User: The target is a phage tail assembly protein from Moraxellaceae: MSNQNQNTANPTHLVAEQLNTHTMIVLKFPIKNGLGETVSELKMRRAKVGDLRTVGQMKNEMEQELALFACLTGLVPEDLDLLDTADYKQIQDTFRKFSE

The starting nanobody, numbered sequentially rather than by an antibody scheme: QLQLVESGGGLVQAGGSLRLSCTASGRTGSMGWFRQGPGKEREFVALIIISYGYRYYADSVKGRFTISRDNAKNTLYLQMNSLKSEDTAVYYCAADRGIFASPFKYAYWGKGTRVTVSS

Modelled complex:
Amino acid sequence: MSNQNQNTANPTHLVAEQLNTHTMIVLKFPIKNGLGETVSELKMRRAKVGDLRTVGQMKNEMEQELALFACLTGLVPEDLDLLDTADYKQIQDTFRKFSE
Amino acid sequence: QLQLVESGGGLVQAGGSLRLSCTASGRTGSMGWFRQGPGKEREFVALIIISYGYRYYADSVKGRFTISRDNAKNTLYLQMNSLKSEDTAVYYCAADRGIFASPFKYAYWGKGTRVTVSS
């Protein structure tokens, strides 16, 4: 009934190149972000070369991964540290699926 | 110390296909293809983040080129279909030991393989 609940027919999708695809990730164990907000789901976009340019300057691979996933989900790296490992794995698996 | 050896370049007519190969002498975390056309700067073509199988393509080749890797052979491929004259370039394989290394700062580069697309 409400247009706000369904957005599969976005007009910009019809003729324009698909630049990004977001995937929703429902957290099994919600967290409270650095702003005090409860986060129960994440929207994760595909990576671009510019994202790799930015995070590739870091020396530590775990810090690179956290920075990349923070950028793709809109969180900060410190918020990702709060995730249950099962939810962090959901992010890793989602990133792996983007190569399909 | 890591060595990258490209092969598969050659002369092909527009609309045709070629497959480039790049064999690495050791472990890589990320790899990519770049190219440099006549009188142009080197440009990004495609990359793969090996542990995730993540692939990313320049807009100019998306849908026509496919990057892939044979882990057993330590070999990166670039399948190039629907080739155009503007694809004429020396193609370089590049790699880094880091998983999420910046493709603009890949530490290891091959010597390149020439692709010429004739009309």

Model: Every structure and binding outcome here is computed, not measured.

User: How does R55→T affect the binder's recognition of the target?

Model: Predicted recognition looks essentially the same. Binder R55 hydrogen-bonds to the backbone of target S99. In the mutant, the backbones of binder T55 and Y54 bond to that serine instead, perhaps an even trade. The starting design stays.

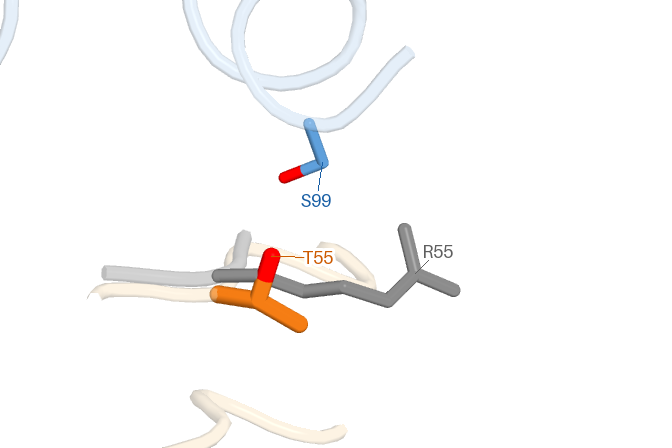
R55→T beside target S99, with the old side chain gray, the new one orange and target residues blue. Only one of the repeated predictions is pictured each time, with dashes for its possible hydrogen bonds; the text follows the consensus of the predictions, so the two can differ.

User: S102→D: good idea or bad idea for binding?

Model: Good idea; predicted affinity rises sharply. Both side chains rest against target R53, but aspartate's negative charge probably suits that arginine better. Binder Y52 also gains contact with target F69 and a hydrogen bond to Q92. This becomes the best design so far.

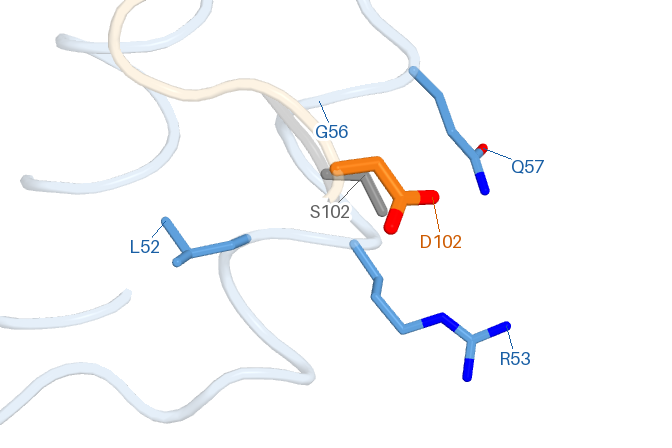
S102→D with target L52, R53, G56 and Q57.

User: Is G98→E predicted to improve on the best design so far?

Model: No, it is roughly equal. The glycine only grazes target E61, while glutamate hydrogen-bonds to target Q64. Placing another negative charge near E61 may offset that bond. Glycine stays.

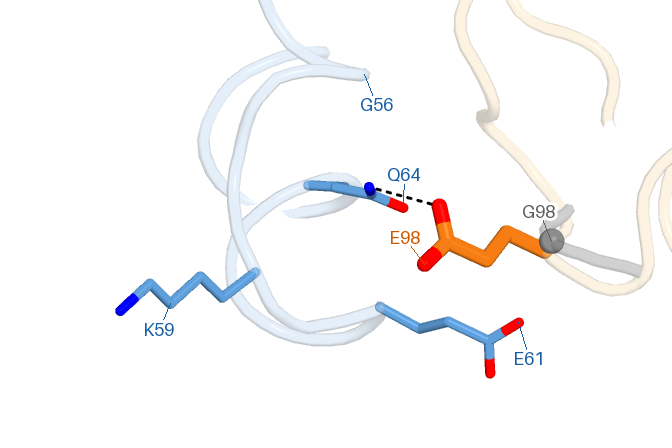
G98→E with target G56, K59, E61 and Q64.

User: Evaluate R55→K/A101→S: better binder, worse binder, or equivalent?

Model: Equivalent, as modelled. Binder R55 now lies against target E100, whereas lysine just brushes R46 and S99. Binder position 101 skims target L52 and G56 either way, and binder P103 loses its packing on L52. Neither replacement is kept.

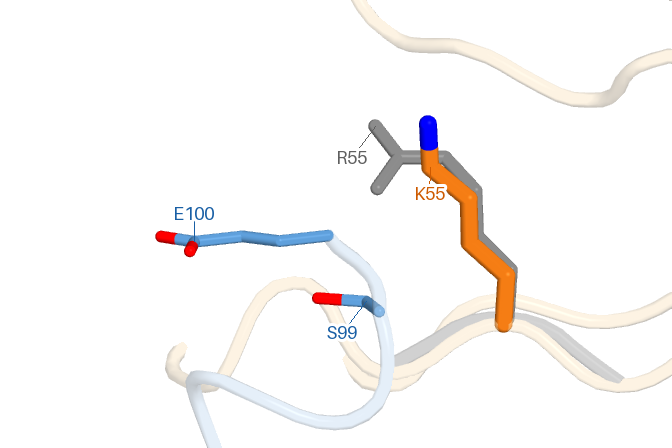
R55→K from the double mutant, with target S99 and E100.

User: I need a binder at least as good as the best design so far. Does R55→K alone clear that bar?

Model: Yes, it is predicted to match it. Lysine gives up the contact with target E100 and scarcely reaches S99, suggesting that the arginine's contact is worth little. The design is unchanged.

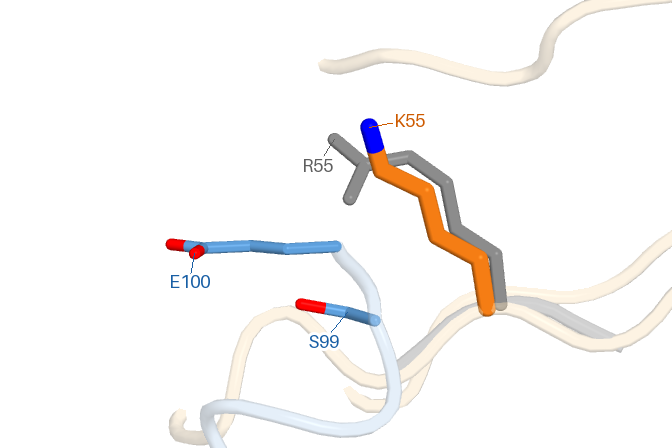
R55→K with target S99 and E100.

User: What does R55→T/Y56→T do to recognition?

Model: Predicted recognition improves. Binder T55 trades contact with target E100 for hydrogen bonds from its backbone to R46 and S99. Binder T56 gives up the tyrosine's packing on target K48 and V49, only grazing A47 and V49. Binder D102 and K105 both gain hydrogen bonds to target Q57. Smaller side chains may let the strand settle closer, though Y56→T is not tested alone. Both replacements carry forward.

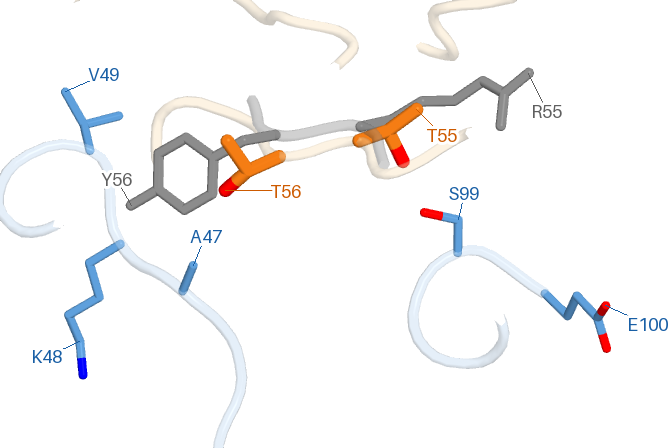
R55→T/Y56→T with target A47, K48, V49, S99 and E100.

User: G98→E on this new background: good idea or bad?

Model: Neither, really; computed binding holds steady. Glutamate again swaps a glancing contact with target E61 for a hydrogen bond to Q64, so an extra bond need not help. It is not kept.

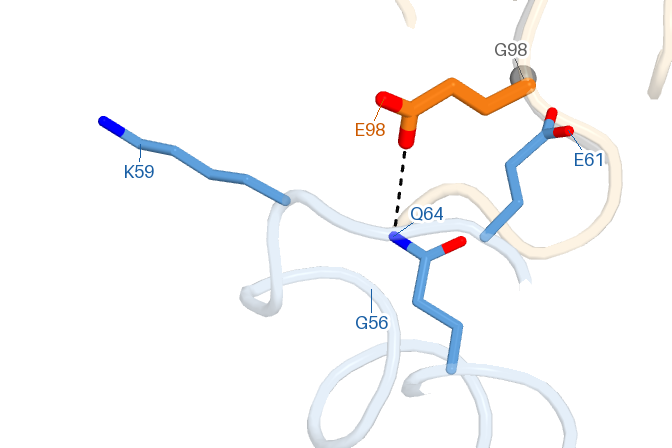
G98→E near target G56, K59, E61 and Q64.

User: Is K105→L a predicted improvement on the best design so far?

Model: No, about equal. Lysine's hydrogen bond to target Q57 disappears, and leucine finds no lasting contact, so that bond appears dispensable. Lysine stays.

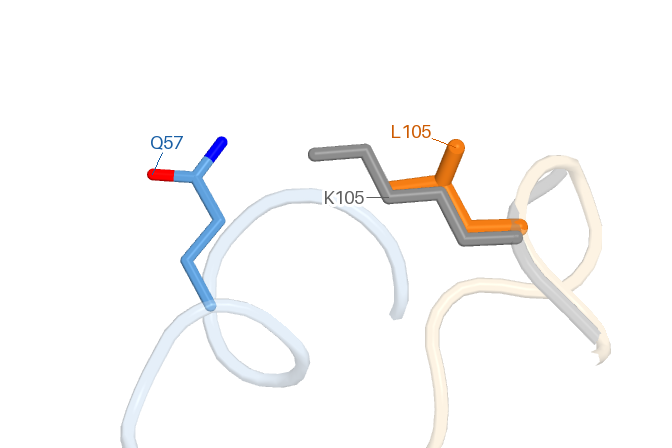
K105→L with target Q57.

User: Evaluate T56→I/D102→W: better, worse, or equivalent?

Model: A worse binder, by prediction. Isoleucine gains packing on target K48. Tryptophan lies against target L52 and R53 but lacks aspartate's charge, its contact with G56 and its bond to Q57. Binder F100 and P103 gain contacts, yet binder I49 leaves target L52 and F95, and binder T55 loses its bond to target R46. Lost charge and added bulk at 102 could be responsible, but the two effects cannot be separated. Both are dropped.

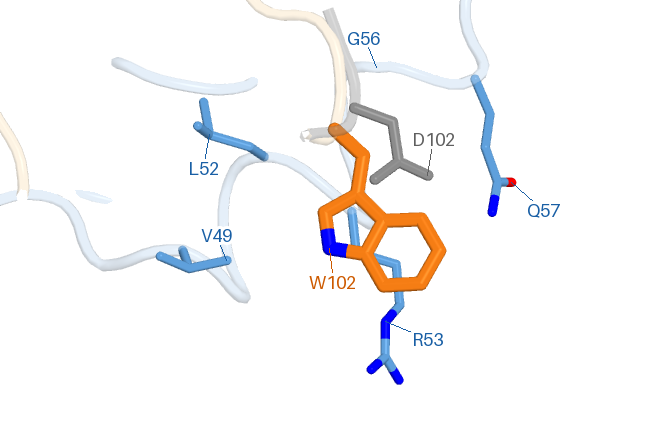
D102→W with target V49, L52, R53, G56 and Q57.

User: Does P103→M at least match the best design so far?

Model: No, its predicted binding falls far short. Proline sits against target L52, and methionine reaches V49 and R53 as well. However, binder F104 loses target V49, and binder T55 loses its bond to target R46. The compact, rigid proline may hold the loop in a shape that positions its neighbours. It stays.

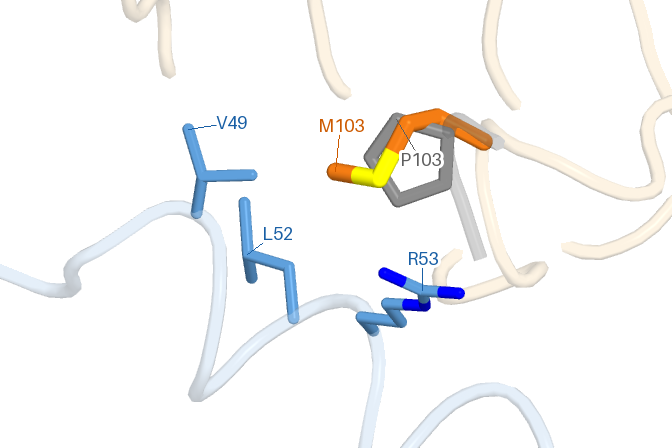
P103→M with target V49, L52 and R53.

User: How does Y54→H/I99→V affect recognition?

Model: Modelled recognition is essentially unchanged. Histidine's ring keeps the packing on target A47, F95 and F98, while the hydrogen bond moves from the backbone of A47 to that of F95. Valine still meets target E61 but loses a backbone bond to it. New contacts from binder T56 to target A47 and K48, and from binder F100 to E61, may compensate. Neither replacement is adopted.

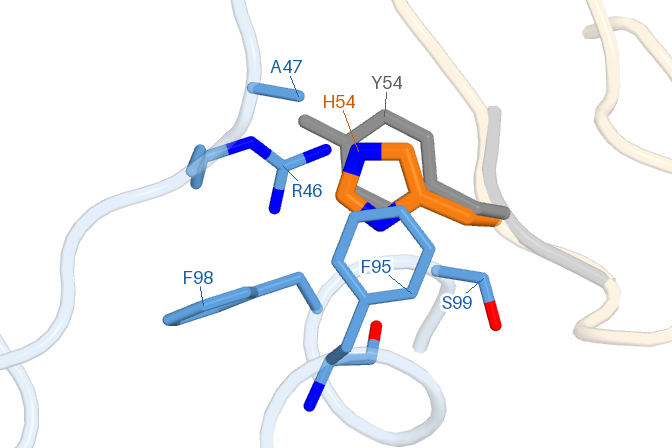
Y54→H with target R46, A47, F95, F98 and S99.

User: Y52→L/A101→S: good idea or bad?

Model: Bad idea; predicted binding drops steeply. Binder Y52 hydrogen-bonds to target E65 and Q92 and nestles among F69, Q92, F95 and R96, while binder A101 hardly touches the target. The mutant cannot be placed reliably, so its contacts are unknown. Since A101→S is tolerated in the earlier pair, losing tyrosine's ring and hydroxyl is the likelier cause. The pair is discarded.

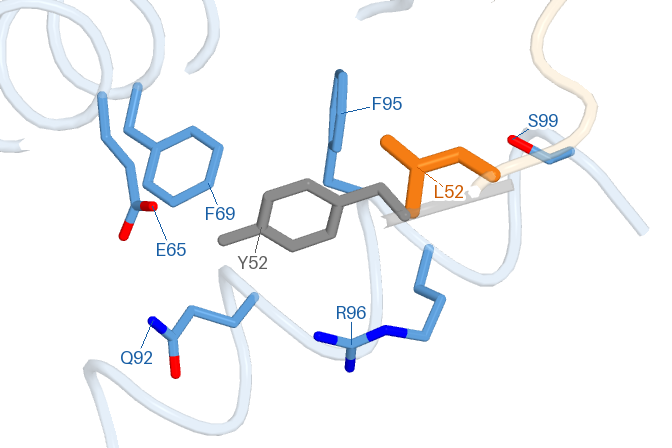
Y52→L with target E65, F69, Q92, F95 and R96.

User: Is Y52→L/T55→K predicted to improve on the best design so far?

Model: No, it is a large step backward. Its position on the target is uncertain, so the fate of binder T55's backbone bonds to target R46 and S99 is unclear. Lysine at 55 is tolerated earlier, which again casts suspicion on Y52→L. Neither is kept.

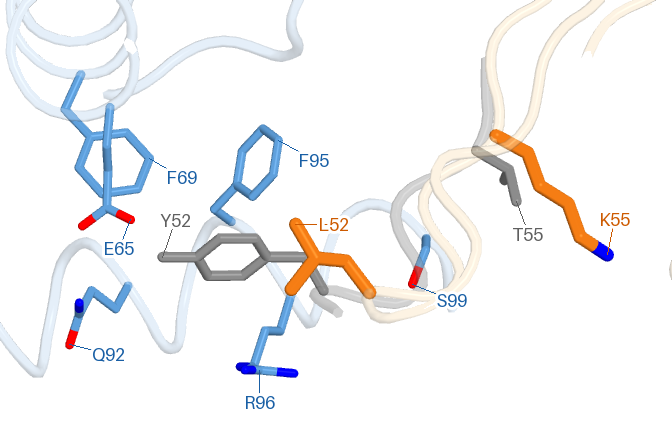
Y52→L/T55→K with target E65, F69, Q92, F95, R96 and S99.

User: Evaluate L47→Q: better, worse, or equivalent?

Model: Worse, as computed. Glutamine still meets target L52, but a polar amide probably suits that hydrophobic partner poorly. Binder T56 gains packing on target V49, while binder T55 and K105 lose their bonds to target R46 and Q57, respectively. Leucine stays.

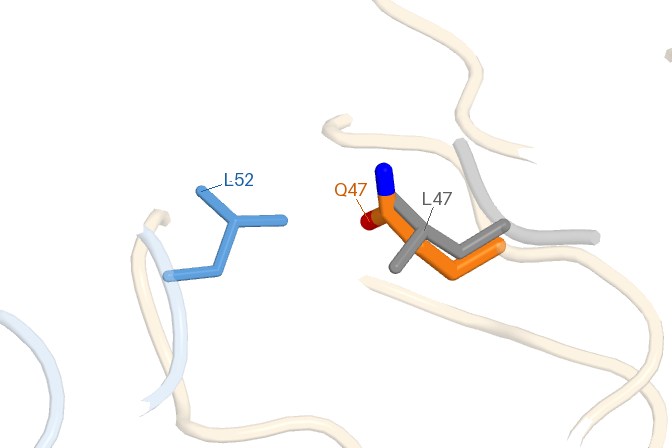
L47→Q with target L52.

User: I need something at least as good as the best design so far. Does S51→K qualify?

Model: Yes, and it is predicted to surpass it. Serine merely brushes target R96, whereas the longer, positive lysine forms a salt bridge with target E65, the likely source of the gain. Binder T55 adds a hydrogen bond to target S99, and binder K105 loses its bond to target Q57. The replacement carries forward.

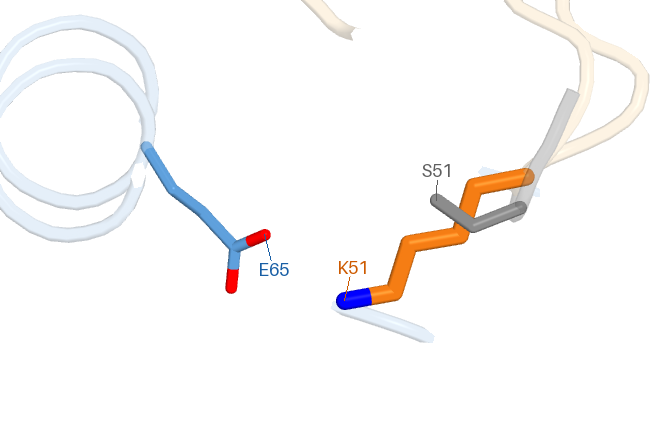
S51→K with target E65.

User: What is the effect of P103→Y on recognition?

Model: Predicted recognition suffers badly. Tyrosine lies against target V49 and R53 instead of L52. Binder F44 loses target V49, and binder T55 loses its bond to target R46 and one to S99. As with methionine, a larger residue without proline's rigidity seems to disturb the wider fit. Proline stays.

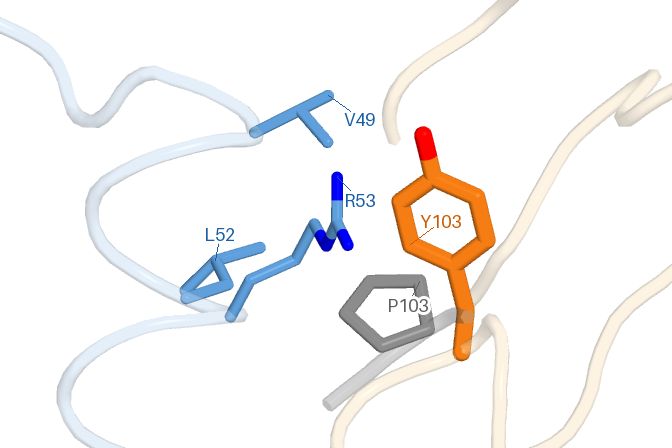
P103→Y with target V49, L52 and R53.

User: L47→V: good idea or bad?

Model: Neither; expected binding holds steady. The shorter valine only just reaches target L52, and binder T55 loses its bond to target R46. Set beside glutamine, this suggests that being nonpolar matters more here than close contact. Leucine is retained.

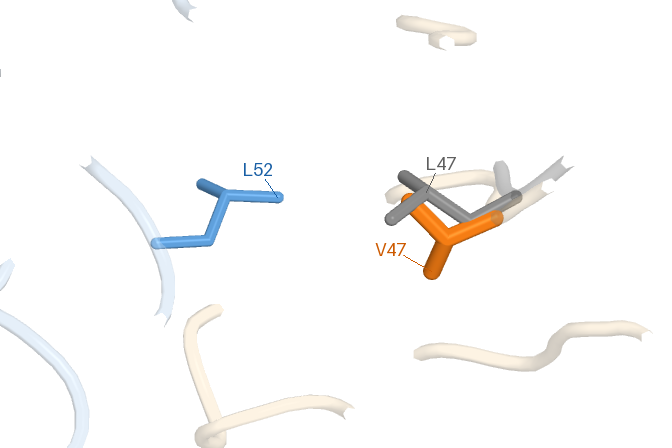
L47→V with target L52.

User: Which design is best overall?

Model: The one carrying S51→K/R55→T/Y56→T/S102→D, which has a confidently modelled interface and far better predicted binding than the start: QLQLVESGGGLVQAGGSLRLSCTASGRTGSMGWFRQGPGKEREFVALIIIKYGYTTYADSVKGRFTISRDNAKNTLYLQMNSLKSEDTAVYYCAADRGIFADPFKYAYWGKGTRVTVSS

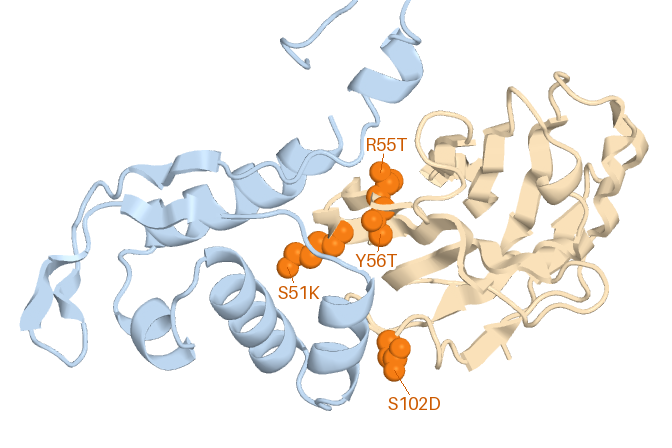
The final complex, with the target pale blue, the binder pale orange and side chains that differ from the start as orange spheres.

User: What does this target want from a binder?

Model: The predictions favor aromatic rings against its helices. Binder Y52 sits among target F69, F95 and R96 while bonding to E65 and Q92. Binder Y54 covers target A47, F95 and F98, where histidine also appears acceptable, and binder F100 meets target Q64, E65 and L68. Nonpolar binder residues F44, L47, I49, P103 and F104 cover target V49 and L52.

Around that core, they favor complementary charges: lysine at binder 51 for target E65, and aspartate at binder 102 beside target R53. Threonines at binder 55 and 56 help as a pair, while the replacements tried at 98 and 105 make little difference.

They disfavor bulky replacements for binder P103, a polar residue at 47, the T56→I/D102→W pair, and mutants that give up Y52.